# Design review: a minibinder against a Motilimonas Sel1 repeat protein

## The starting design and how it sits

The starting design is a 63-residue minibinder of four helices, set against a largely helical site on a Sel1 repeat family protein from Motilimonas.

Target sequence: MKYKNISCLLLALSLLLTANVSQASVEEGLNWIQQGERDLALEAMKSQIEAQDPAALFWQARIYMKMGGMQTFQIGHILQRSAELGNPWAMMELVESPYEHCQFFRLPCDDKWHDKAIEKWQQMAENGDGKAMYMLAKHKDSWRKYVPYLAHKTRVEQYIQALEMGANSASEAIFNELYRHQDRHQPEIRQQIVKYLTIAAERGYAPAMVDLYEFTDVIGNDLALEYLQQATELGYARAPFTLYYYLKKKENKNLQDWKTLYKNINLAAALNASDYSTFVDYLDFDEYLSPEEIAQIDQEITEFLTQVKPNRFYDETNLY

Starting binder sequence: MDLRYLVEDGIDLNKEEITKEDIIEAFKKPFGKDIKDDKQLKEIVHILVEKGIVDEDQVKGIL

Co-folded model of the target and the binder:
Amino acid sequence: MKYKNISCLLLALSLLLTANVSQASVEEGLNWIQQGERDLALEAMKSQIEAQDPAALFWQARIYMKMGGMQTFQIGHILQRSAELGNPWAMMELVESPYEHCQFFRLPCDDKWHDKAIEKWQQMAENGDGKAMYMLAKHKDSWRKYVPYLAHKTRVEQYIQALEMGANSASEAIFNELYRHQDRHQPEIRQQIVKYLTIAAERGYAPAMVDLYEFTDVIGNDLALEYLQQATELGYARAPFTLYYYLKKKENKNLQDWKTLYKNINLAAALNASDYSTFVDYLDFDEYLSPEEIAQIDQEITEFLTQVKPNRFYDETNLY
Amino acid sequence: MDLRYLVEDGIDLNKEEITKEDIIEAFKKPFGKDIKDDKQLKEIVHILVEKGIVDEDQVKGIL
């Protein structure tokens, strides 16, 4: 009995270690995706991809969509396998849409996956999954076209539930719903938006911190700038881009304004080159800054990046 | 791609139908950039709808 008990213990320990490696591998892969490190993400998830973990397969397909080239011929099979294994995000990728993604990636699309994804998300939301609740609010119900005000109200209520259940992307969905369907200039509406954005921002969700910059009339300039600085320190490139965007509109820029513009657009590009490098040459900084001033700011950016890694805040509700 | 700034400078969210020309103008206004082709236009529209910034029904005429 001693050898059988030891063998069962070793087998059970081996199963536990395998499960822990699988969960850590997908989480590590997503962390590399946040930093824009495609090859490191694939390497981190390699064993889970080989084991056909549905989440690992889904993120592999998303990475291949961004890489392009010969890897794109595998995306259809990968998504179909992930969907067959029960991943509703993969199921929804296989639903036809007006954006022609099925044609572009040569996906084996079949609209049967729509109701299967909804059913799976319903089960997940009943078990407390806030990301699934978010997806239900986004994708559910043909009846909504017949009762648009009720549909709007229902979506807001479902996004509030998703936010309470931890889906921080729902804060932005509430913002967008209210902006589209209410008077976005009315103080009561603006205060309502700020309420829900602040919940996510206080959890450390940088996209909501940046969105709050649109509401200086509610929170004041000082707090709005403080949120942009916090989001910048989290490595979210949209934060320095947002400061650059609004400051470039200033009519009578002083030297400090030009330094701030240069620093923030180059920091945004350093944190996310694919989204922001195209903007670095819009303003002619050589007219306003000396080479010495530029070199000092470049050094400040370099030093900042020793402390801060890029973070794009991708997840199942804000896809890579 | 962050496209939130298009709302701040050009897209009228209250329009029943947002046209191709509305998006082209909003994209050009802040940085003087042109949309290169229909593929880029549809990618922009897809992101705006995916983020919930516009309603799919508002842009059906583009798609």

All structures and binding outcomes here are computed predictions, with no measurements behind them.

On the binder's first helix, Arg4 meets target Phe175 and Asn176, Tyr5 lies against target Phe241 and Tyr245, and Asp9 pairs with target Lys249. Just before that helix, binder Asp2 forms a salt bridge with target Arg238. The second helix places Phe31 among the target's aromatic residues, the third rests on target Tyr99, and the loop after it runs past target Arg180.

Each round modifies the working design, meaning the best one so far.

## The loop after helix 2

Round 1 changes binder glycine 32 to isoleucine. The glycine only grazes target Tyr282. The Ile32 form is predicted to perform far worse than the starting design and is dropped. It cannot be placed reliably on the target, so there are no new contacts to interpret. The loop may need glycine's small size or backbone freedom.

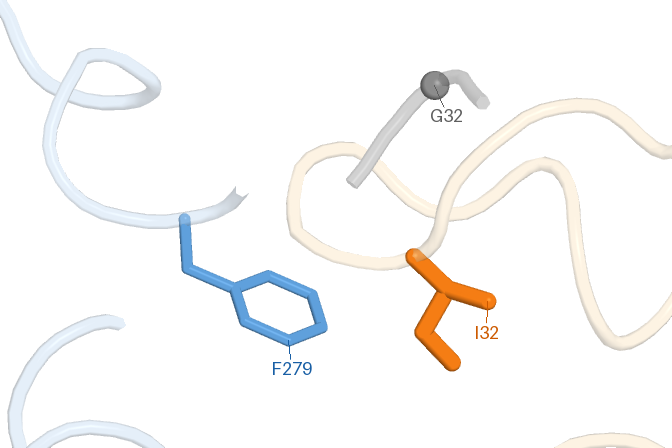
Glycine 32 to isoleucine, overlaid on the earlier pose near target Phe279, with the old side chain gray, the new one orange and target residues blue. Throughout, dashed lines are the polar contacts of just the one model drawn; the description keeps to bonds found in a majority of the models.

## Helix 1 and the surrounding contacts

Round 2 changes binder arginine 4 to methionine. The arginine lies against target Phe175 and hydrogen-bonds to Asn176, though it sits near the like-charged Arg238. With this substitution, predicted binding is sharply reduced, and Arg4 stays. No dependable bound arrangement emerges. Methionine offers a long nonpolar chain but lacks arginine's charged, hydrogen-bonding tip, which probably matters here.

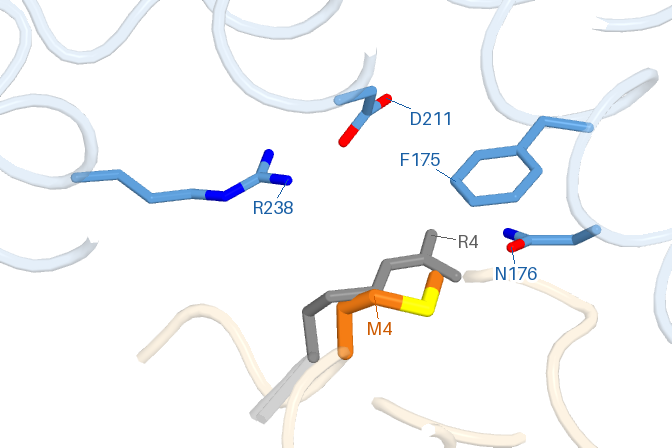
Arginine 4 to methionine, with target Phe175, Asn176, Asp211 and Arg238.

Round 3 combines four binder substitutions: tyrosine 5 to phenylalanine, glutamate 25 to lysine, valine 54 to isoleucine and aspartate 55 to glutamate. Tyr5 touches target Phe241 and Tyr245, and Glu25 has no lasting contact. Val54 brushes target Arg180, with which Asp55 forms a salt bridge. The variant is predicted to be affinity-lowering and is set aside.

Binder Phe5 and Ile54 keep the old contacts, and Lys25 finds none. Glu55 pairs with target Arg155 and Arg180 and hydrogen-bonds to His181, but approaches target Glu177. Binder Asp2 also comes near target Glu172 and Asp211. These repulsions may outweigh the gains, though no single substitution can be blamed.

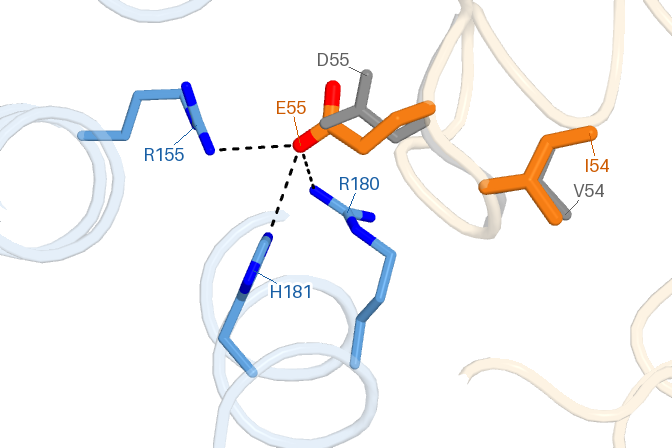
Aspartate 55 to glutamate and valine 54 to isoleucine, with target Arg155, Arg180 and His181.

Round 4 changes binder asparagine 14 to aspartate, in the loop after helix 1. The asparagine has no stable partner on the target. The Asp14 form is predicted to perform better and becomes the working design. Its carboxylate forms a salt bridge with target Arg184, and binder Leu13 now leans on that arginine too. Adding a complementary charge at nearly constant size likely anchors the loop.

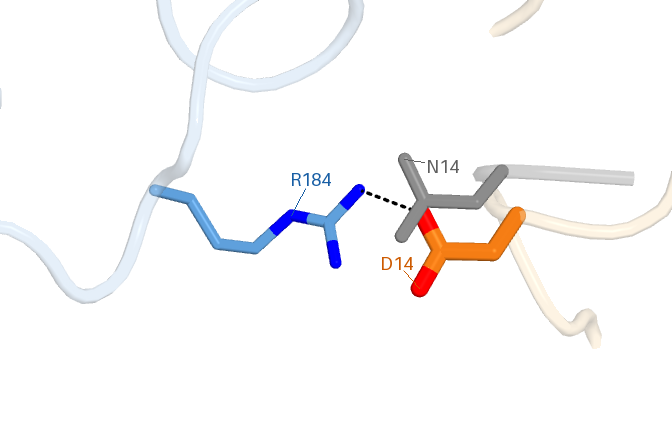
Asparagine 14 to aspartate, with target Arg184.

Round 5 changes binder tyrosine 5 to lysine, proline 30 to valine, histidine 46 to arginine and isoleucine 53 to leucine. Tyr5 lies against target Phe241 and Tyr245, and the Pro30 backbone hydrogen-bonds to target Lys248 and Tyr282. His46 rests on target Tyr99, while Ile53 skims target Asn176 and Arg180. With all four applied, binding is expected to be enhanced, and the set is carried forward.

Binder Lys5 forms a salt bridge with target Glu214, hydrogen-bonds to Thr242 and lies along Tyr245 and Tyr246, although target Arg238 is close. Lysine plausibly suits this spot by offering carbon to the rings and charge to the acid. Val30 meets target Tyr245, Arg46 stays on target Tyr99, and Leu53 settles against target Asn176. Binder Phe31 loses target Tyr244, Tyr245 and Lys248. The credit belongs to the group as a whole.

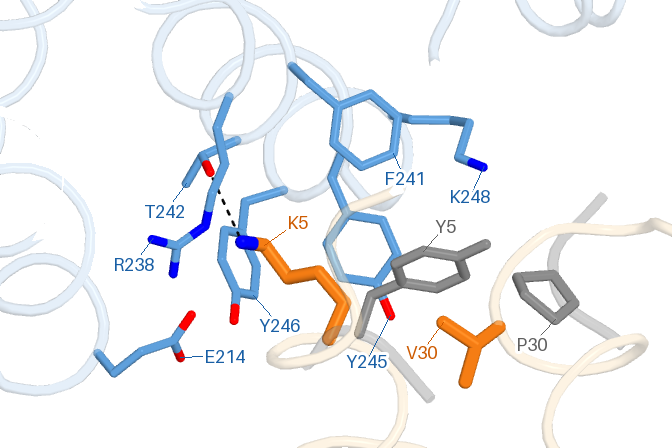
Tyrosine 5 to lysine and proline 30 to valine, with target Glu214, Arg238, Phe241, Thr242, Tyr245, Tyr246 and Lys248.

Round 6 changes binder arginine 4 to glutamate, lysine 5 to phenylalanine, lysine 33 to valine and glycine 52 to histidine. Arg4 and Lys5 hold the contacts described above. Lys33 hydrogen-bonds to target Thr278 and touches Phe279, and the Gly52 backbone bonds to target Arg180. The variant is computed to be strongly affinity-lowering and is discarded. Its position on the target is uncertain. Losing several positive charges could be responsible, consistent with round 2, but the effects cannot be separated.

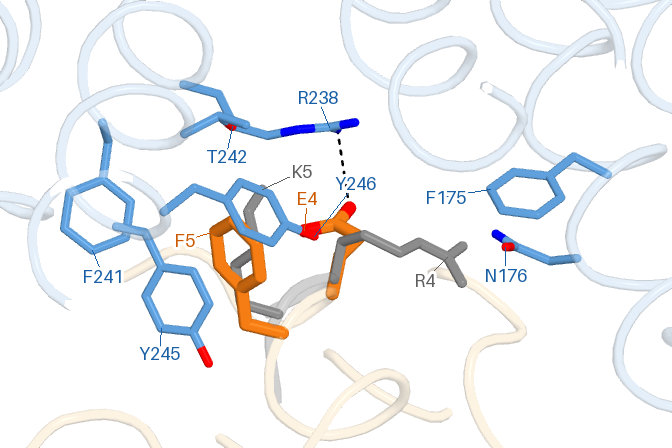
Lysine 5 to phenylalanine and arginine 4 to glutamate, with target Phe175, Asn176, Arg238, Phe241, Thr242, Tyr245 and Tyr246.

Round 7 changes binder glutamate 8 to isoleucine. This helix 1 glutamate hydrogen-bonds to target Tyr179 and presses against both that ring and the like-charged Glu214. The Ile8 form is predicted to outperform the working design and replaces it. Isoleucine gives up the hydrogen bond but still touches both residues, and binder Arg4 gains a salt bridge with target Glu172 and contact with Asp211. The likely benefit is packing preserved without the repulsion between acids.

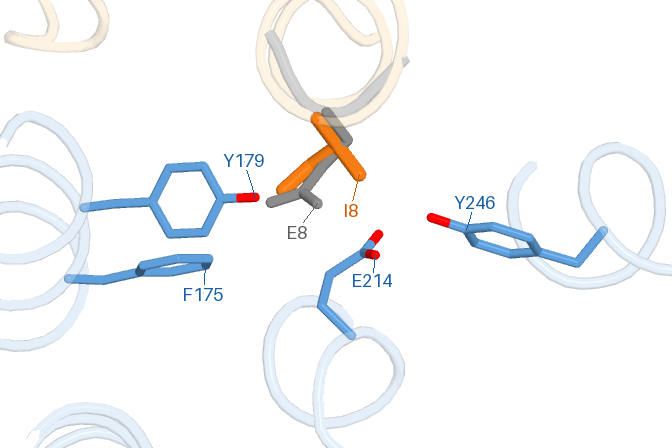
Glutamate 8 to isoleucine, with target Phe175, Tyr179, Glu214 and Tyr246.

## Around target Tyr99 and Tyr179

Round 8 changes binder glutamate 56 to histidine, in helix 4. By now the glutamate only brushes target Pro98 and Tyr99. With histidine in place, predicted binding is maintained, and the working design keeps Glu56. His56 merely grazes target Pro98, suggesting that neither side chain contributes much.

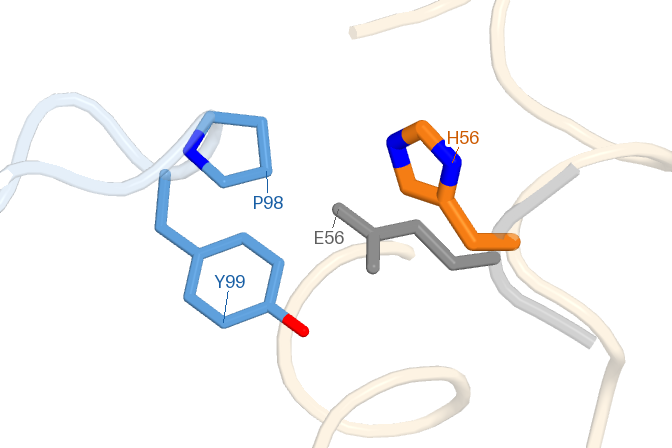
Glutamate 56 to histidine, with target Pro98 and Tyr99.

Round 9 changes binder leucine 13 to lysine. This loop leucine rests against target Tyr179 and Arg184. The variant is modelled as affinity-lowering, so Leu13 remains. Lys13 keeps target Tyr179 but trades Arg184 for Arg180, and binder Leu53 loses target Asn176. A positive charge probably fits less comfortably than a nonpolar group beside these arginines.

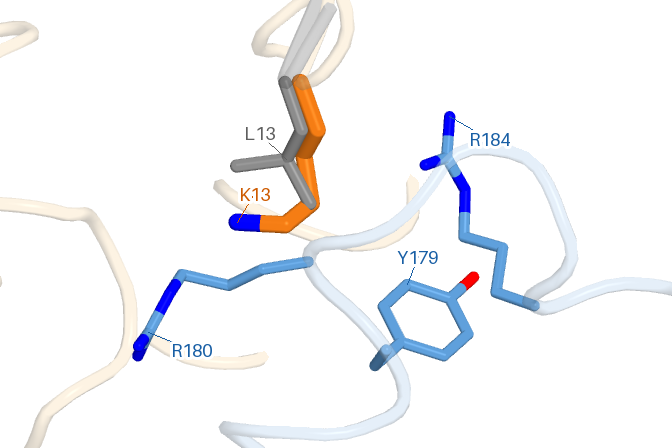
Leucine 13 to lysine, with target Tyr179, Arg180 and Arg184.

Round 10 changes binder arginine 46 to methionine, in helix 3, where the arginine lies on target Tyr99. The Met46 form is predicted to perform on a par with the working design and is not adopted. It keeps target Tyr99 and adds Phe104. Covering the ring seems not to require a charge.

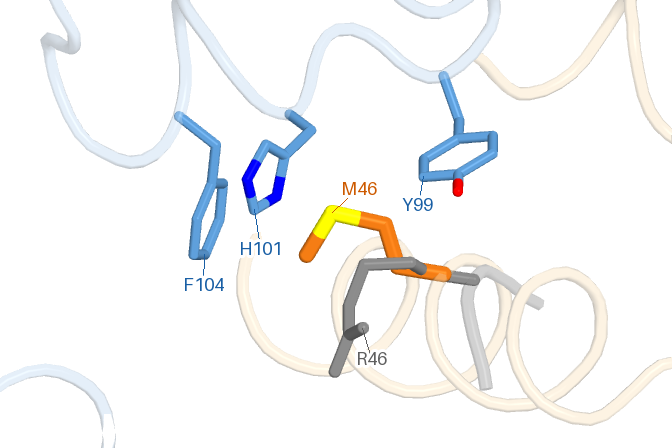
Arginine 46 to methionine, with target Tyr99, His101 and Phe104.

## The loops flanking helix 3

Round 11 changes binder glycine 32 to glutamate. The glycine still has only glancing contact with target Tyr282. With this substitution, binding is expected to be greatly reduced, and Gly32 stays. As with isoleucine, no reliable placement results. Similar losses from a nonpolar and an acidic residue point to size or backbone geometry.

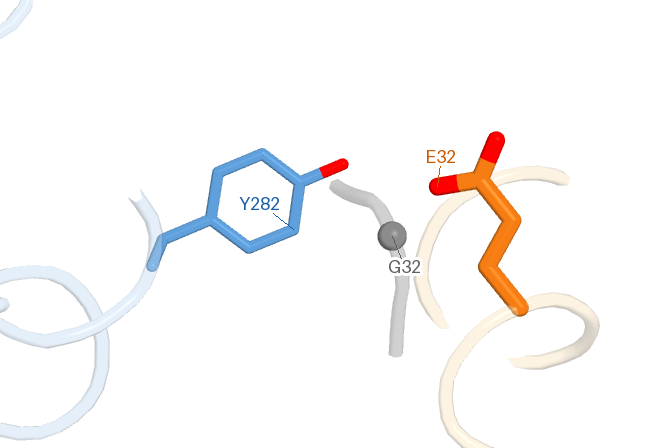
Glycine 32 to glutamate, overlaid on the earlier pose near target Tyr282.

Round 12 changes binder aspartate 55 to tyrosine. The aspartate, initially salt-bridged to target Arg180, now scarcely reaches it. The variant is predicted to be affinity-preserving, and the working design is unchanged. Tyr55 lies against target Arg180, and the binder's Val54 backbone gains a hydrogen bond to it. These added contacts bring no evident benefit.

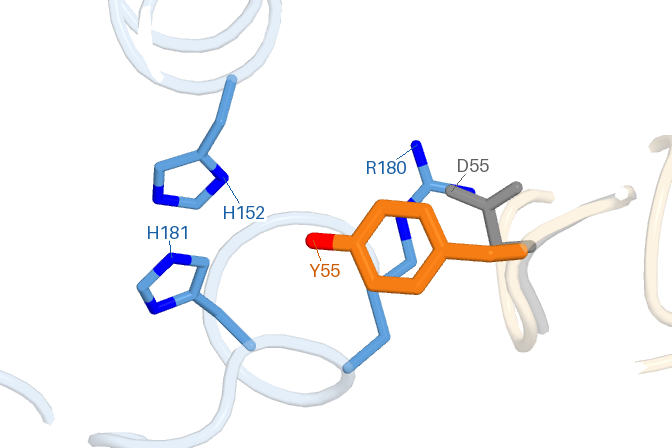
Aspartate 55 to tyrosine, with target His152, Arg180 and His181.

Round 13 changes binder leucine 53 to tryptophan. The leucine sits against target Asn176. The Trp53 form is computed to perform worse than the working design and is dropped. It keeps that contact and adds a hydrogen bond, but binder Arg4 loses its packing against target Asp211. The bulky ring may disturb the fit of helix 1.

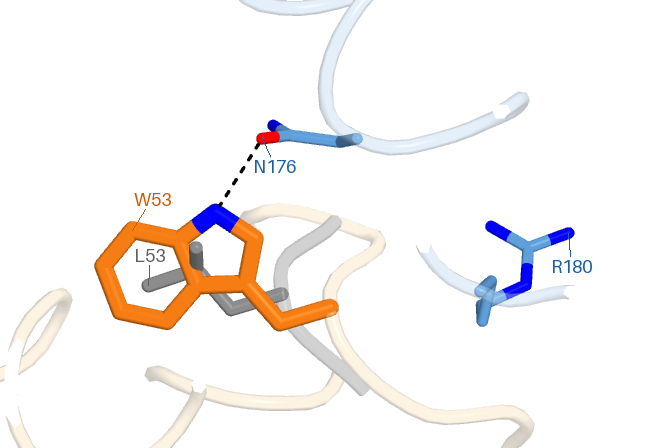
Leucine 53 to tryptophan, with target Asn176 and Arg180.

Round 14 changes binder aspartate 55 to serine, again replacing a faint contact with target Arg180. With serine in place, modelled binding is maintained, and Asp55 stays. Ser55 touches the arginine just as lightly. Together with the tyrosine result, this suggests a tolerant position.

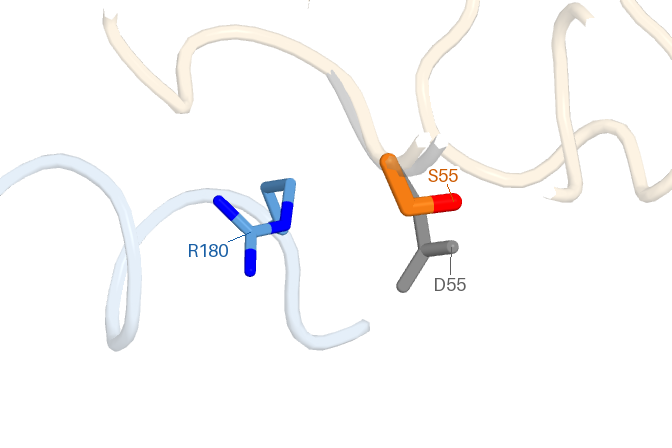
Aspartate 55 to serine, with target Arg180.

## The whole interface

The best design is the one from round 7, predicted to bind far better than the start, with a confidently modelled interface. Its new residues are Lys5, Ile8, Asp14, Val30, Arg46 and Leu53.

Final binder sequence: MDLRKLVIDGIDLDKEEITKEDIIEAFKKVFGKDIKDDKQLKEIVRILVEKGLVDEDQVKGIL

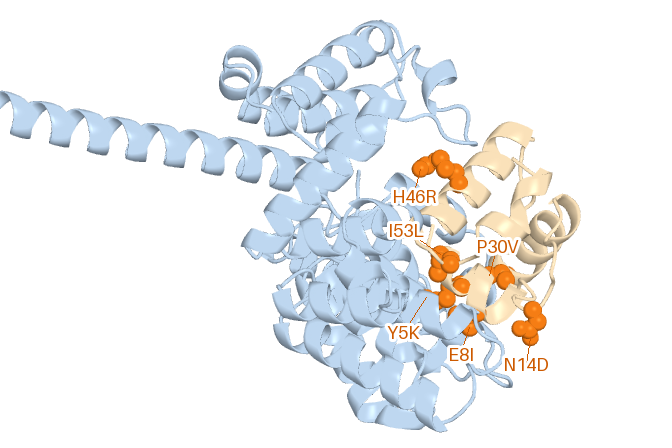
The final complex, with the target pale blue, the binder pale orange and side chains that differ from the start as orange spheres.

The predictions favor a binder that matches the target's local charges while covering its aromatic rings. On helix 1, that means Arg4 facing target Glu172 and Asp211, and nonpolar Ile8 against target Tyr179 and Glu214. Binder Lys5 complements the same acidic patch, though its benefit appears only within a group. In the following loop, they favor nonpolar Leu13 and acidic Asp14 beside target Arg184.

Binder Asp2 and Asp9 supply further salt bridges, and Phe31 covers target Phe241 and Phe279, although these positions are untested. Binder positions 46, 55 and 56 tolerate the single substitutions tried. The predictions argue against replacing binder Gly32, removing the charge of Arg4, leaving an acid at position 8, or introducing lysine at 13 or tryptophan at 53.